Engineer: The surface our antibody Fv covers is a helical face of a plasmid stabilization protein from Alphaproteobacteria, mixing hydrophobic and charged side chains.

The target is: MTYTVIFSFEARMDLADLFDYLAEKAGEDFAQAYIRKIIDHCHRFDMFPRRGTLRDDIEPGLRLVGYRRRATIAFRVEEHTVTIARILYGGKSLGGPDDAEEDDDLL

The starting Fv is: VH: EVQLVESGGGLVQPGGSLRLSCAASGYFFSFNLMNWVRQAPGKGLEWMGWIFTYDGDTIYADSVKGRFTFSLDTSKSTAYLQMNSLRAEDTAVYYCARGPRIRGLRYWGQGTLVTVSS VL: DIQMTQSPSSLSASVGDRVTITCKASQNINNLLAWYQQKPGKAPKALIYSASSLQSGVPYRFSGSGSGTDFTLTISSLQPEDFATYYCQQIWSYPWTFGQGTKVEIK

Modelled complex:
């Protein structure tokens, strides 16, 4: 069975924030390539999506998977849908909105 | 240099329609939040929503939901604002503005005036 | 919707004065607040993000502070080019509301 992968509004904002951060740190060519690759990786959750670490303690049904040691993809799996809930970079927390990029020195 | 240029403003009768354009240059167009913000004469700023320039998904403020539609032409690096069923209270300068959530709206166009009157 | 209430609505000041503008949110928005400057006939210009972080190219006489519900923009020594209207904006929850503005006028 193939799942439909969708991105939440929060995940889209995370991608825009990440693009802005990476473009400043490493240039637009690097940023677009990285963002494209993480989006493509998320779309491969359309098959066998029940992966990663289940974190019911954060939210019921939430799963976390690492991406290239720098990013964490948070997502949920429903009957026909995988919803990408968040894309967090550099060890940022899932507790509420991120309040500062200035403390993130990972690249 | 990042530039945003709005166009398409003008005089329109109540109940009419108008399409605004926001042409972008000087940066990679995709993976951005393109916001629309309006300002009625002598009034403050009103956020209208954004469109994500990668997949075209949108969020609208309630004040414009159902009457206004955001869209993109990525081949032209252009965002559009389709306005339908216009009312006098929609009279404003309309801005497009680009920025991520955290670092805010760092790039703005010059604005285009829409006047809705008989 | 989160209401953003600025005080004062307008003020008169002389070049060299210290100017303080406040912005109150109707609920906790952590530090997800931005400040903008707008001159007549021009688009707004971003000054401050995340309550206290200065945008690139903004003079150091501008500073922001606060968290939660109470926020302050300070201009330490007002310059002729600082006579403008200032807006705060919250980005905690949709819609991303602006304050009503504070007009800073020459005395």
């Amino acid at each position: 069975m193939t799942y439909t992968v969708i991105f939440s509004f929060e995940a889209r904002m995370d991608l825009a924030d990440l693009f802005d951060y990476l473009a400043e740190k490493a240039g637009e060519d690097f940023a677009q390539a990285y963002i494209r690759k993480i989006i493509d990786h998320c779309h491969r959750f359309d098959m066998f999506p029940r992966r990663g670490t289940l974190r019911d303690d954060i939210e019921p049904g939430l799963r976390l998977v690492g991406y290239r040691r720098r990013a964490t993809i948070a997502f949920r799996v429903e009957e026909h849908t995988v919803t990408i809930a968040r894309i967090l970079y550099g060890g940022k927390s899932l507790g509420g909105p991120d309040d500062a990029e200035e403390d993130d020195d990972l690249l | 240099e990042v530039q945003l240029v709005e166009s398409g403003g003008g005089l329109v009768q109540p109940g009419g329609s108008l399409r605004l354009s926001c042409a972008a240059s000087g940066y990679f167009f995709s993976f951005n939040l393109m916001n629309w913000v309006r300002q009625a004469p002598g009034k403050g700023l009103e956020w209208m929503g954004w469109i994500f320039t990668y997949d075209g998904d949108t969020i609208y403020a309630d004040s414009v939901k159902g009457r206004f539609t955001f869209s993109l032409d990525t081949s032209k690096s252009t965002a559009y604002l389709q306005m339908n069923s216009l009312r006098a209270e929609d009279t404003a300068v309309y801005y497009c503005a680009r920025g991520p959530r955290i670092r805010g709206l760092r790039y703005w166009g010059q604005g285009t005036l829409v006047t809705v009157s008989s | 919707d989160i209401q953003m209430t600025q005080s004062p609505s307008s003020l008169s000041a002389s070049v060299g004065d210290r100017v303080t503008i406040t912005c109150k949110a109707s609920q906790n928005i952590n530090n997800l607040l931005a400040w903008y400057q707008q001159k007549p006939g021009k688009a707004p210009k971003a000054l401050i993000y995340s309550a206290s972080s200065l945008q690139s190219g903004v003079p150091y006489r501008f500073s922001g502070s606060g968290s939660g519900t109470d926020f302050t923009l300070t201009i330490s020594s007002l310059q002729p080019e600082d006579f403008a209207t200032y807006y705060c904006q919250q980005i905690w929850s949709y819609p991303w509301t602006f304050g009503q503005g504070t007009k800073v006028e020459i005395k």

Analyst: Every structure here, and every gain, loss or tie, is a computational estimate rather than a measurement. Numbering is sequential along each chain. Each candidate is built on the best design so far, the incumbent.

Engineer: Heavy-chain Asp55 salt-bridges target Arg12, Ile59 touches target Phe9, and Arg98 grazes target Phe19. If we change aspartate 55 to glutamate, isoleucine 59 to phenylalanine and arginine 98 to histidine, do we lose affinity?

Analyst: Yes, predicted affinity falls sharply. No reliable pose emerges, and no single substitution can be blamed.

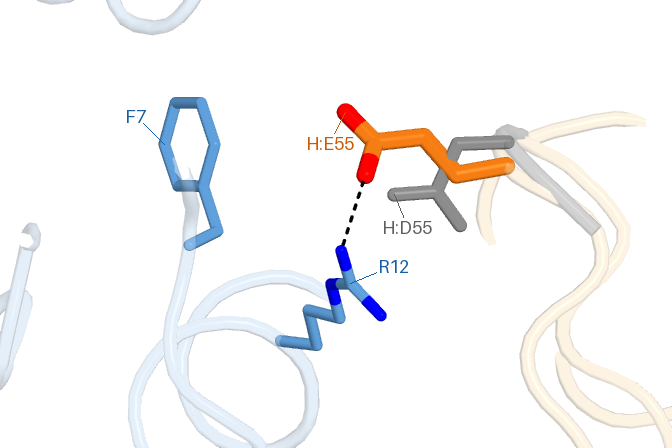
Heavy-chain aspartate 55 to glutamate near target Phe7 and Arg12, with the old side chain gray, the new orange and target residues blue. These views use one predicted model apiece and draw its polar contacts as dashes; the text goes by what most predictions agree on, which may be fewer bonds.

Engineer: Heavy-chain Arg103 salt-bridges target Asp20 and Glu24. Would arginine 103 to glutamine be worth keeping?

Analyst: No, predicted binding declines steeply. Glutamine only brushes those acids, so losing the charge pairing probably hurts.

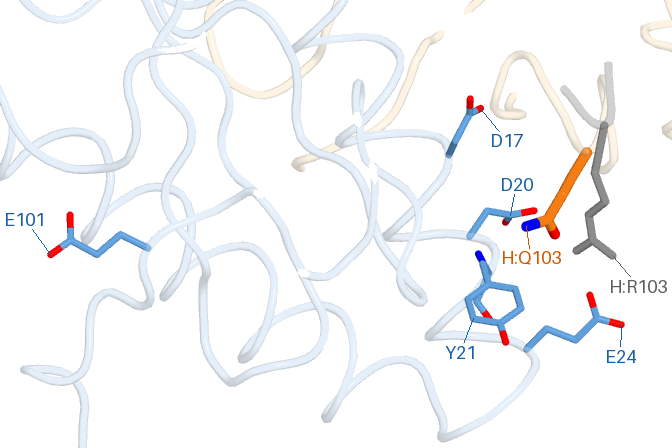
Heavy-chain arginine 103 to glutamine, with target Asp20 and Glu24.

Engineer: Heavy-chain Phe28 contacts target Phe19, Glu28 and Gln32, while heavy-chain Asn32 grazes target Ala16 and Phe19. Is combining phenylalanine 28 to lysine, asparagine 32 to aspartate and arginine 103 to glutamine an improvement?

Analyst: No, it's predicted to be on par. Lys28 has no stable contact, Asp32 grazes target Phe19, and Gln103 rests against target Asp20. The companion substitutions apparently offset glutamine's cost.

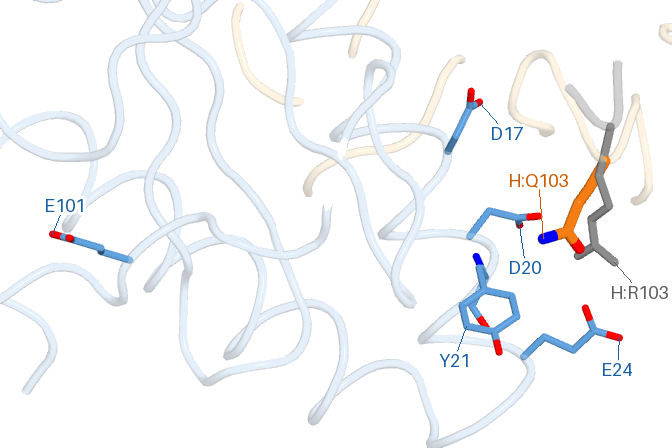
Heavy-chain arginine 103 to glutamine, with target Asp17, Asp20 and Glu24.

Engineer: Heavy-chain Ile102 touches target Asp17 and hydrogen-bonds to it through the backbone; light-chain Leu32 and Ser53 have no lasting contact. If we change isoleucine 102 to arginine, leucine 32 to isoleucine and serine 53 to glycine, do we lose affinity?

Analyst: Yes, computed affinity falls. Arg102 keeps those contacts but lies near target Lys92, suggesting repulsion. The light-chain positions remain unengaged, though they may contribute.

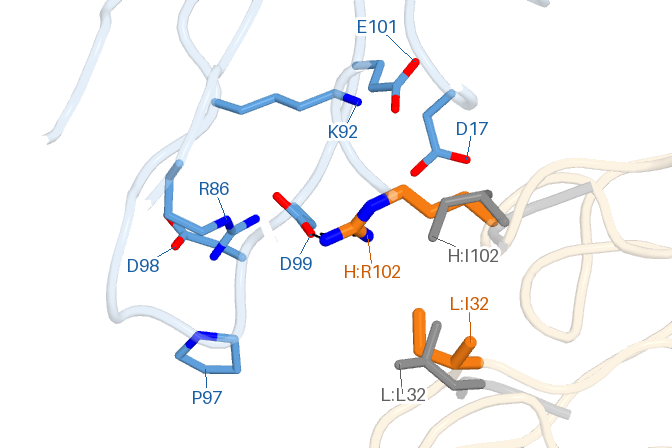
Heavy-chain isoleucine 102 to arginine and light-chain leucine 32 to isoleucine, with target Asp17 and Lys92.

Engineer: Heavy-chain Phe52 lies against target Arg12 and Leu15; heavy-chain Tyr54 touches target Ile39 and hydrogen-bonds to Arg36. Would phenylalanine 52 to tyrosine with tyrosine 54 to serine be worth keeping?

Analyst: No, predicted binding declines greatly, with no dependable pose. An added hydroxyl or a lost ring could disturb the packing.

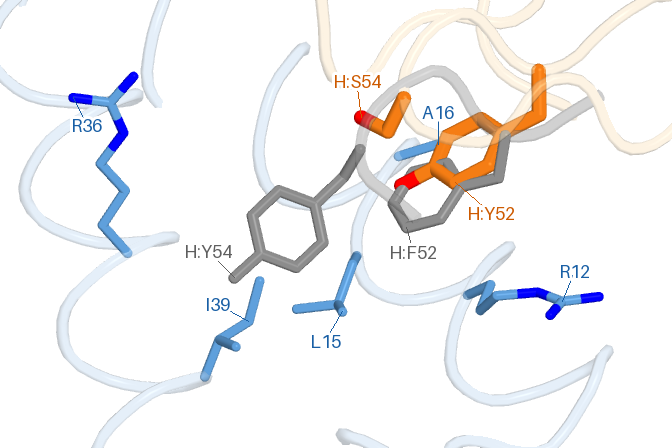
Heavy-chain phenylalanine 52 to tyrosine and tyrosine 54 to serine, with target Arg12, Leu15, Arg36 and Ile39.

Engineer: Heavy-chain Arg101 touches target Met13 and makes a backbone hydrogen bond to Asp17. Is arginine 101 to tyrosine an improvement alongside phenylalanine 28 to tyrosine and tyrosine 54 to aspartate, which alter the heavy-chain rings on target Phe19 and Ile39?

Analyst: No, it's a large predicted step backward. The pose is too uncertain for contacts to explain why.

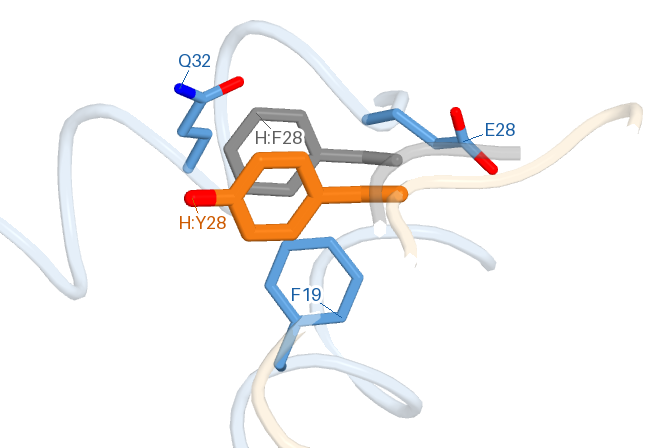
Heavy-chain phenylalanine 28 to tyrosine, with target Phe19, Glu28 and Gln32.

Engineer: If we change only heavy-chain arginine 101 to lysine, where it meets target Met13 and Asp17, do we lose affinity?

Analyst: Yes, predicted affinity falls sharply. Lysine keeps the charge and both contacts, although heavy-chain Leu33 leaves target Ala16. That hardly explains the drop; arginine's broad guanidinium group may matter.

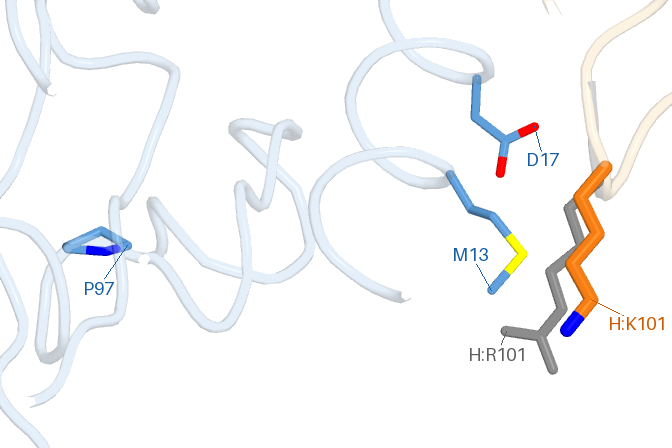
Heavy-chain arginine 101 to lysine, with target Met13 and Asp17.

Engineer: Would heavy-chain phenylalanine 28 to lysine alone, replacing the ring against target Phe19 and Gln32, be worth keeping?

Analyst: Not especially; modelled binding barely changes. Lysine preserves those contacts and salt-bridges target Asp29, perhaps gaining little because water competes for the charges.

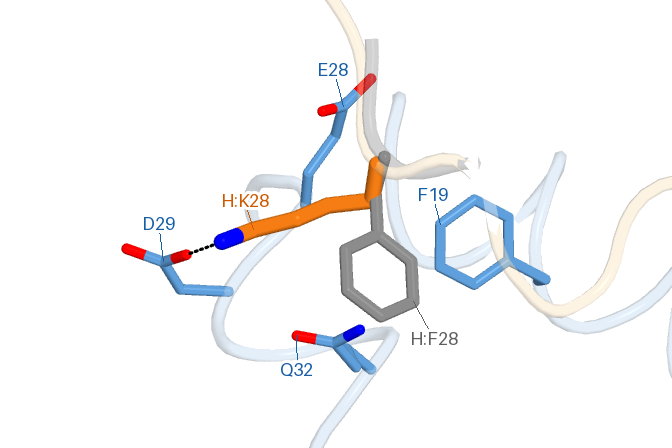
Heavy-chain phenylalanine 28 to lysine, with target Phe19, Asp29 and Gln32.

Engineer: Is heavy-chain arginine 101 to leucine, at the contact with target Met13 and Asp17, an improvement?

Analyst: No, it's a major predicted setback, without a trustworthy pose. Together with lysine's result, this suggests that neither hydrophobicity nor charge alone replaces arginine.

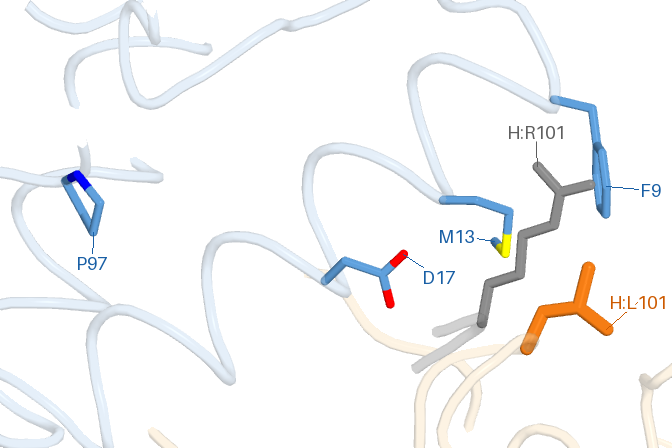
Heavy-chain arginine 101 to leucine, with target Met13 and Asp17.

Engineer: Heavy-chain Asn32 skims target Ala16 and Phe19; heavy-chain Asp57 touches target Phe9 and salt-bridges Arg12. If we change asparagine 32 to aspartate and aspartate 57 to glutamate, do we lose affinity?

Analyst: No, we gain predicted affinity, and this becomes the incumbent. Asp32 skims target Phe19, while Glu57 touches target Phe9 and Arg12 without the bridge. Heavy-chain Phe31 gains target Arg36 as heavy-chain Tyr54 loses its hydrogen bond there. Repacking may help, but neither substitution is isolated.

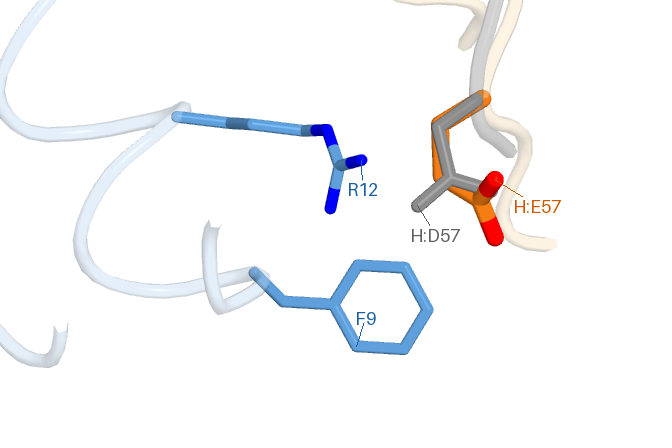
Heavy-chain aspartate 57 to glutamate, with target Phe9 and Arg12.

Engineer: Heavy-chain Phe28 now rests against target Glu28, Asp29 and Gln32. Would phenylalanine 28 to tyrosine be worth keeping?

Analyst: Not especially; predicted binding hardly moves. Tyrosine trades target Asp29 for Phe19, suggesting a tolerant position.

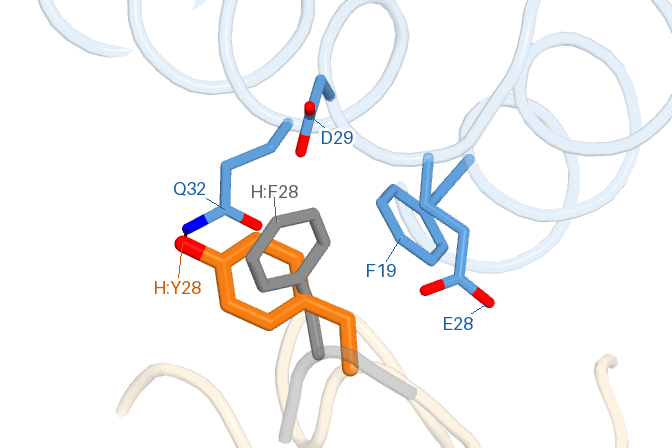
Heavy-chain phenylalanine 28 to tyrosine, with target Phe19, Glu28, Asp29 and Gln32.

Engineer: Heavy-chain Phe31 nestles among target Phe19, Gln32, Ile35, Arg36 and Ile39. Heavy-chain Glu57 touches target Phe9 and Arg12, and light-chain Tyr94 touches target Met13. Is phenylalanine 31 to methionine, with glutamate 57 to serine and tyrosine 94 to glycine, an improvement?

Analyst: No, it's predicted to be far worse. Met31 reaches target Leu15, Phe19 and Ile35, Ser57 keeps only target Arg12, and Gly94 loses contact. Thinner packing overall is a plausible cause.

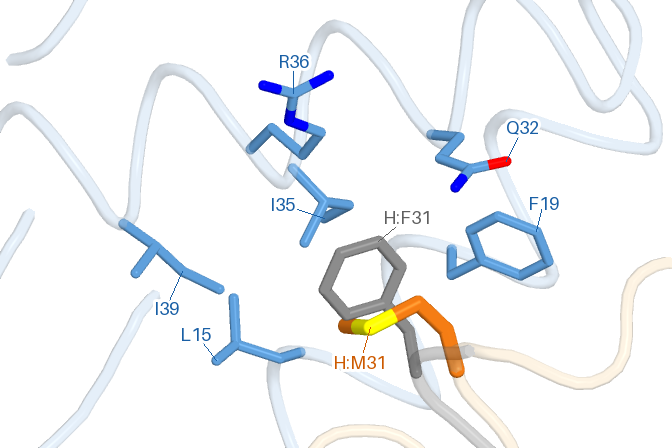
Heavy-chain phenylalanine 31 to methionine, with target Leu15, Phe19, Ile35 and Ile39.

Engineer: Heavy-chain Trp50 meets target Met13, Phe52 meets target Arg12 and Leu15, and Ile102 meets target Asp17. If we change tryptophan 50 to tyrosine, phenylalanine 52 to leucine and isoleucine 102 to arginine, do we lose affinity?

Analyst: Yes, computed affinity drops steeply, and no convincing pose remains. Smaller side chains or the added charge could be responsible.

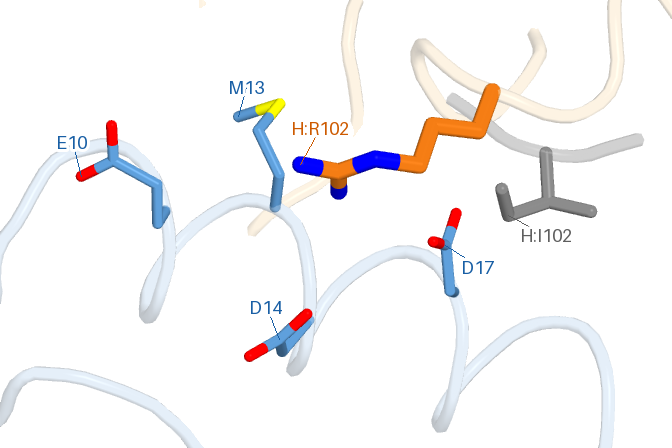
Heavy-chain isoleucine 102 to arginine, with target Met13, Asp14 and Asp17.

Engineer: Heavy-chain Pro100 sits against target Ala16, Asp17 and Asp20. Would proline 100 to alanine be worth keeping?

Analyst: Yes, predicted binding improves, so it joins the incumbent. Ala100 makes a backbone hydrogen bond to target Asp20, plausibly using the amide hydrogen that proline lacks. The pose also shifts, bringing heavy-chain Asp32 against target Phe19 and heavy-chain Trp50 against target Phe9.

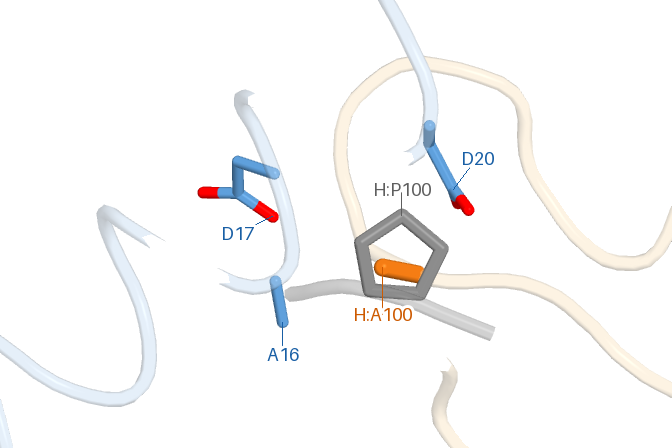
Heavy-chain proline 100 to alanine, with target Ala16, Asp17 and Asp20.

Engineer: Heavy-chain Arg103 now just leans on target Glu24; heavy-chain Phe28 and light-chain Ile29 lack stable contacts. Is phenylalanine 28 to lysine, with arginine 103 to glutamine and isoleucine 29 to valine, an improvement?

Analyst: Yes, a predicted improvement, and all three carry forward. Lys28 makes a backbone hydrogen bond to target Gln32, Gln103 touches target Asp20, and Val29 stays unengaged. Arginine may be dispensable here because its salt bridges are already gone.

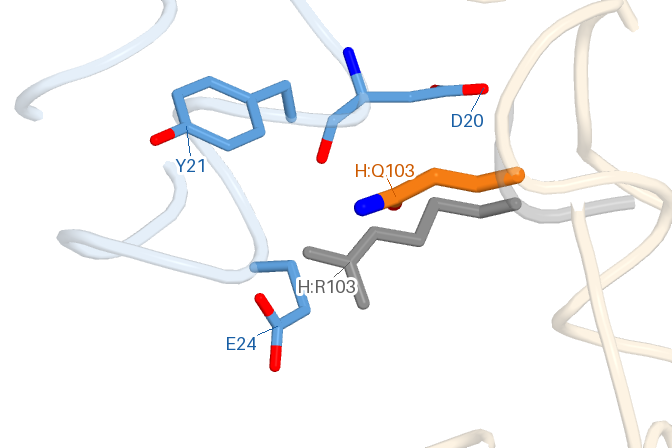
Heavy-chain arginine 103 to glutamine, with target Asp20, Tyr21 and Glu24.

Engineer: If we revert heavy-chain lysine 28 to phenylalanine, at that hydrogen bond to target Gln32, do we lose affinity?

Analyst: No, predicted affinity is kept, and the incumbent retains lysine. Phenylalanine only brushes target Gln32, so the preceding gain probably owes more to one or both of the other substitutions.

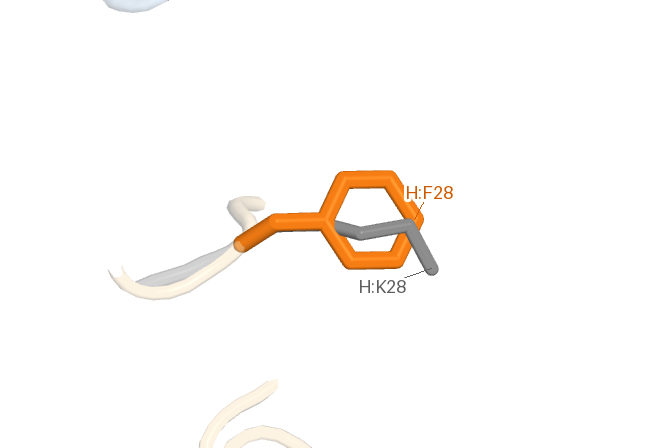
Heavy-chain lysine 28 to phenylalanine, with no target residue near enough to draw.

Engineer: Heavy-chain Phe31 covers the patch around target Ile35, Arg98 now salt-bridges target Glu28, and Arg106 touches target Glu24. Would phenylalanine 31 to tryptophan, arginine 98 to asparagine and arginine 106 to lysine be worth keeping?

Analyst: No, modelled binding declines sharply. Trp31 gains target Leu15 but loses Gln32 and Arg36, while heavy-chain Asn98 and Lys106 disengage. The bulkier ring and the lost contacts may both matter.

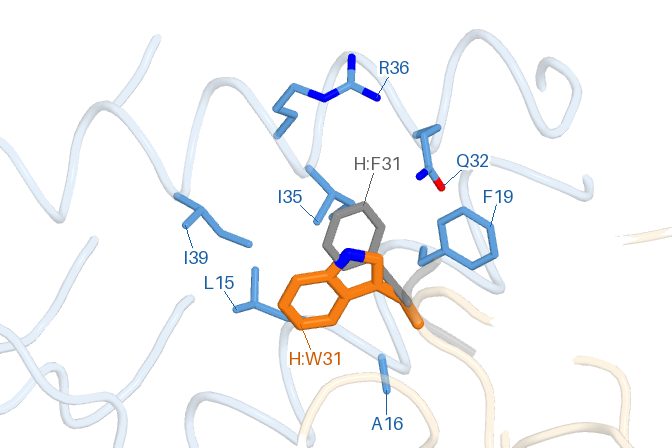
Heavy-chain phenylalanine 31 to tryptophan, with target Leu15, Phe19, Ile35 and Ile39.

Engineer: Heavy-chain Ser30 touches target Gln32, and heavy-chain Arg98 pairs with target Glu28. Is serine 30 to tyrosine with arginine 98 to proline an improvement?

Analyst: No, it's a large predicted step backward. Tyr30 adds target Phe19, but Pro98 loses the bridge, and heavy-chain Ala100 loses its hydrogen bond to target Asp20. Proline may distort the loop, though tyrosine could share the blame.

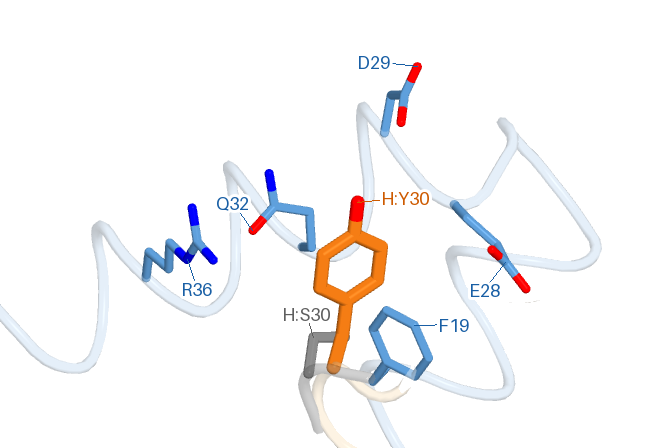
Heavy-chain serine 30 to tyrosine, with target Phe19, Glu28 and Gln32.

Engineer: Which design comes out best?

Analyst: The incumbent, with heavy-chain Lys28, Asp32, Glu57, Ala100 and Gln103, plus light-chain Val29. It is predicted to bind far better than the start, with a confidently modelled interface.

Its sequence is: VH: EVQLVESGGGLVQPGGSLRLSCAASGYKFSFDLMNWVRQAPGKGLEWMGWIFTYDGETIYADSVKGRFTFSLDTSKSTAYLQMNSLRAEDTAVYYCARGARIQGLRYWGQGTLVTVSS VL: DIQMTQSPSSLSASVGDRVTITCKASQNVNNLLAWYQQKPGKAPKALIYSASSLQSGVPYRFSGSGSGTDFTLTISSLQPEDFATYYCQQIWSYPWTFGQGTKVEIK

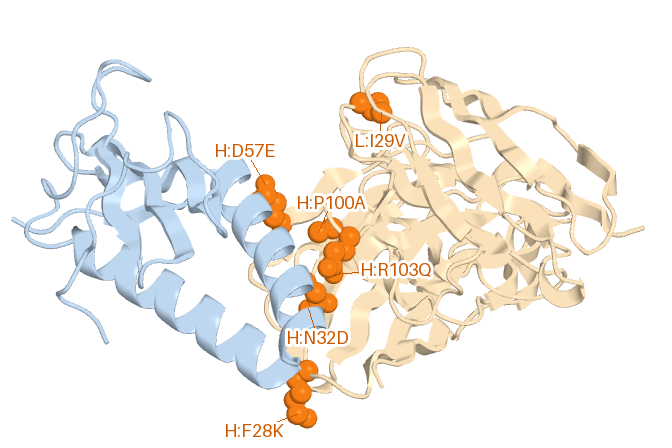
The whole final complex, with the target pale blue, the binder pale orange and side chains that differ from the start as orange spheres.

Engineer: What does this target want from a binder?

Analyst: The predictions favor aromatic cover for its hydrophobic patches: heavy-chain Phe31 against target Phe19, Ile35 and Ile39, heavy-chain Tyr54 on target Ile39, and heavy-chain Trp50 and Phe52 around target Met13.

They also favor matched charges. Heavy-chain Asp55 and Glu57 pair with target Arg12, heavy-chain Arg98 with target Glu28, and heavy-chain Arg101 with target Glu10, Asp14 and Asp17. Heavy-chain position 100 does better with alanine, whose backbone can hydrogen-bond to target Asp20. Position 28 on that chain accepts phenylalanine, tyrosine or lysine, while glutamine at 103 depends on its surroundings.

The predictions argue against replacing heavy-chain Arg101, even with lysine. Less certainly, since those substitutions come in groups, they disfavor altering the aromatics on those patches, removing heavy-chain Arg98 or placing arginine at heavy-chain 102.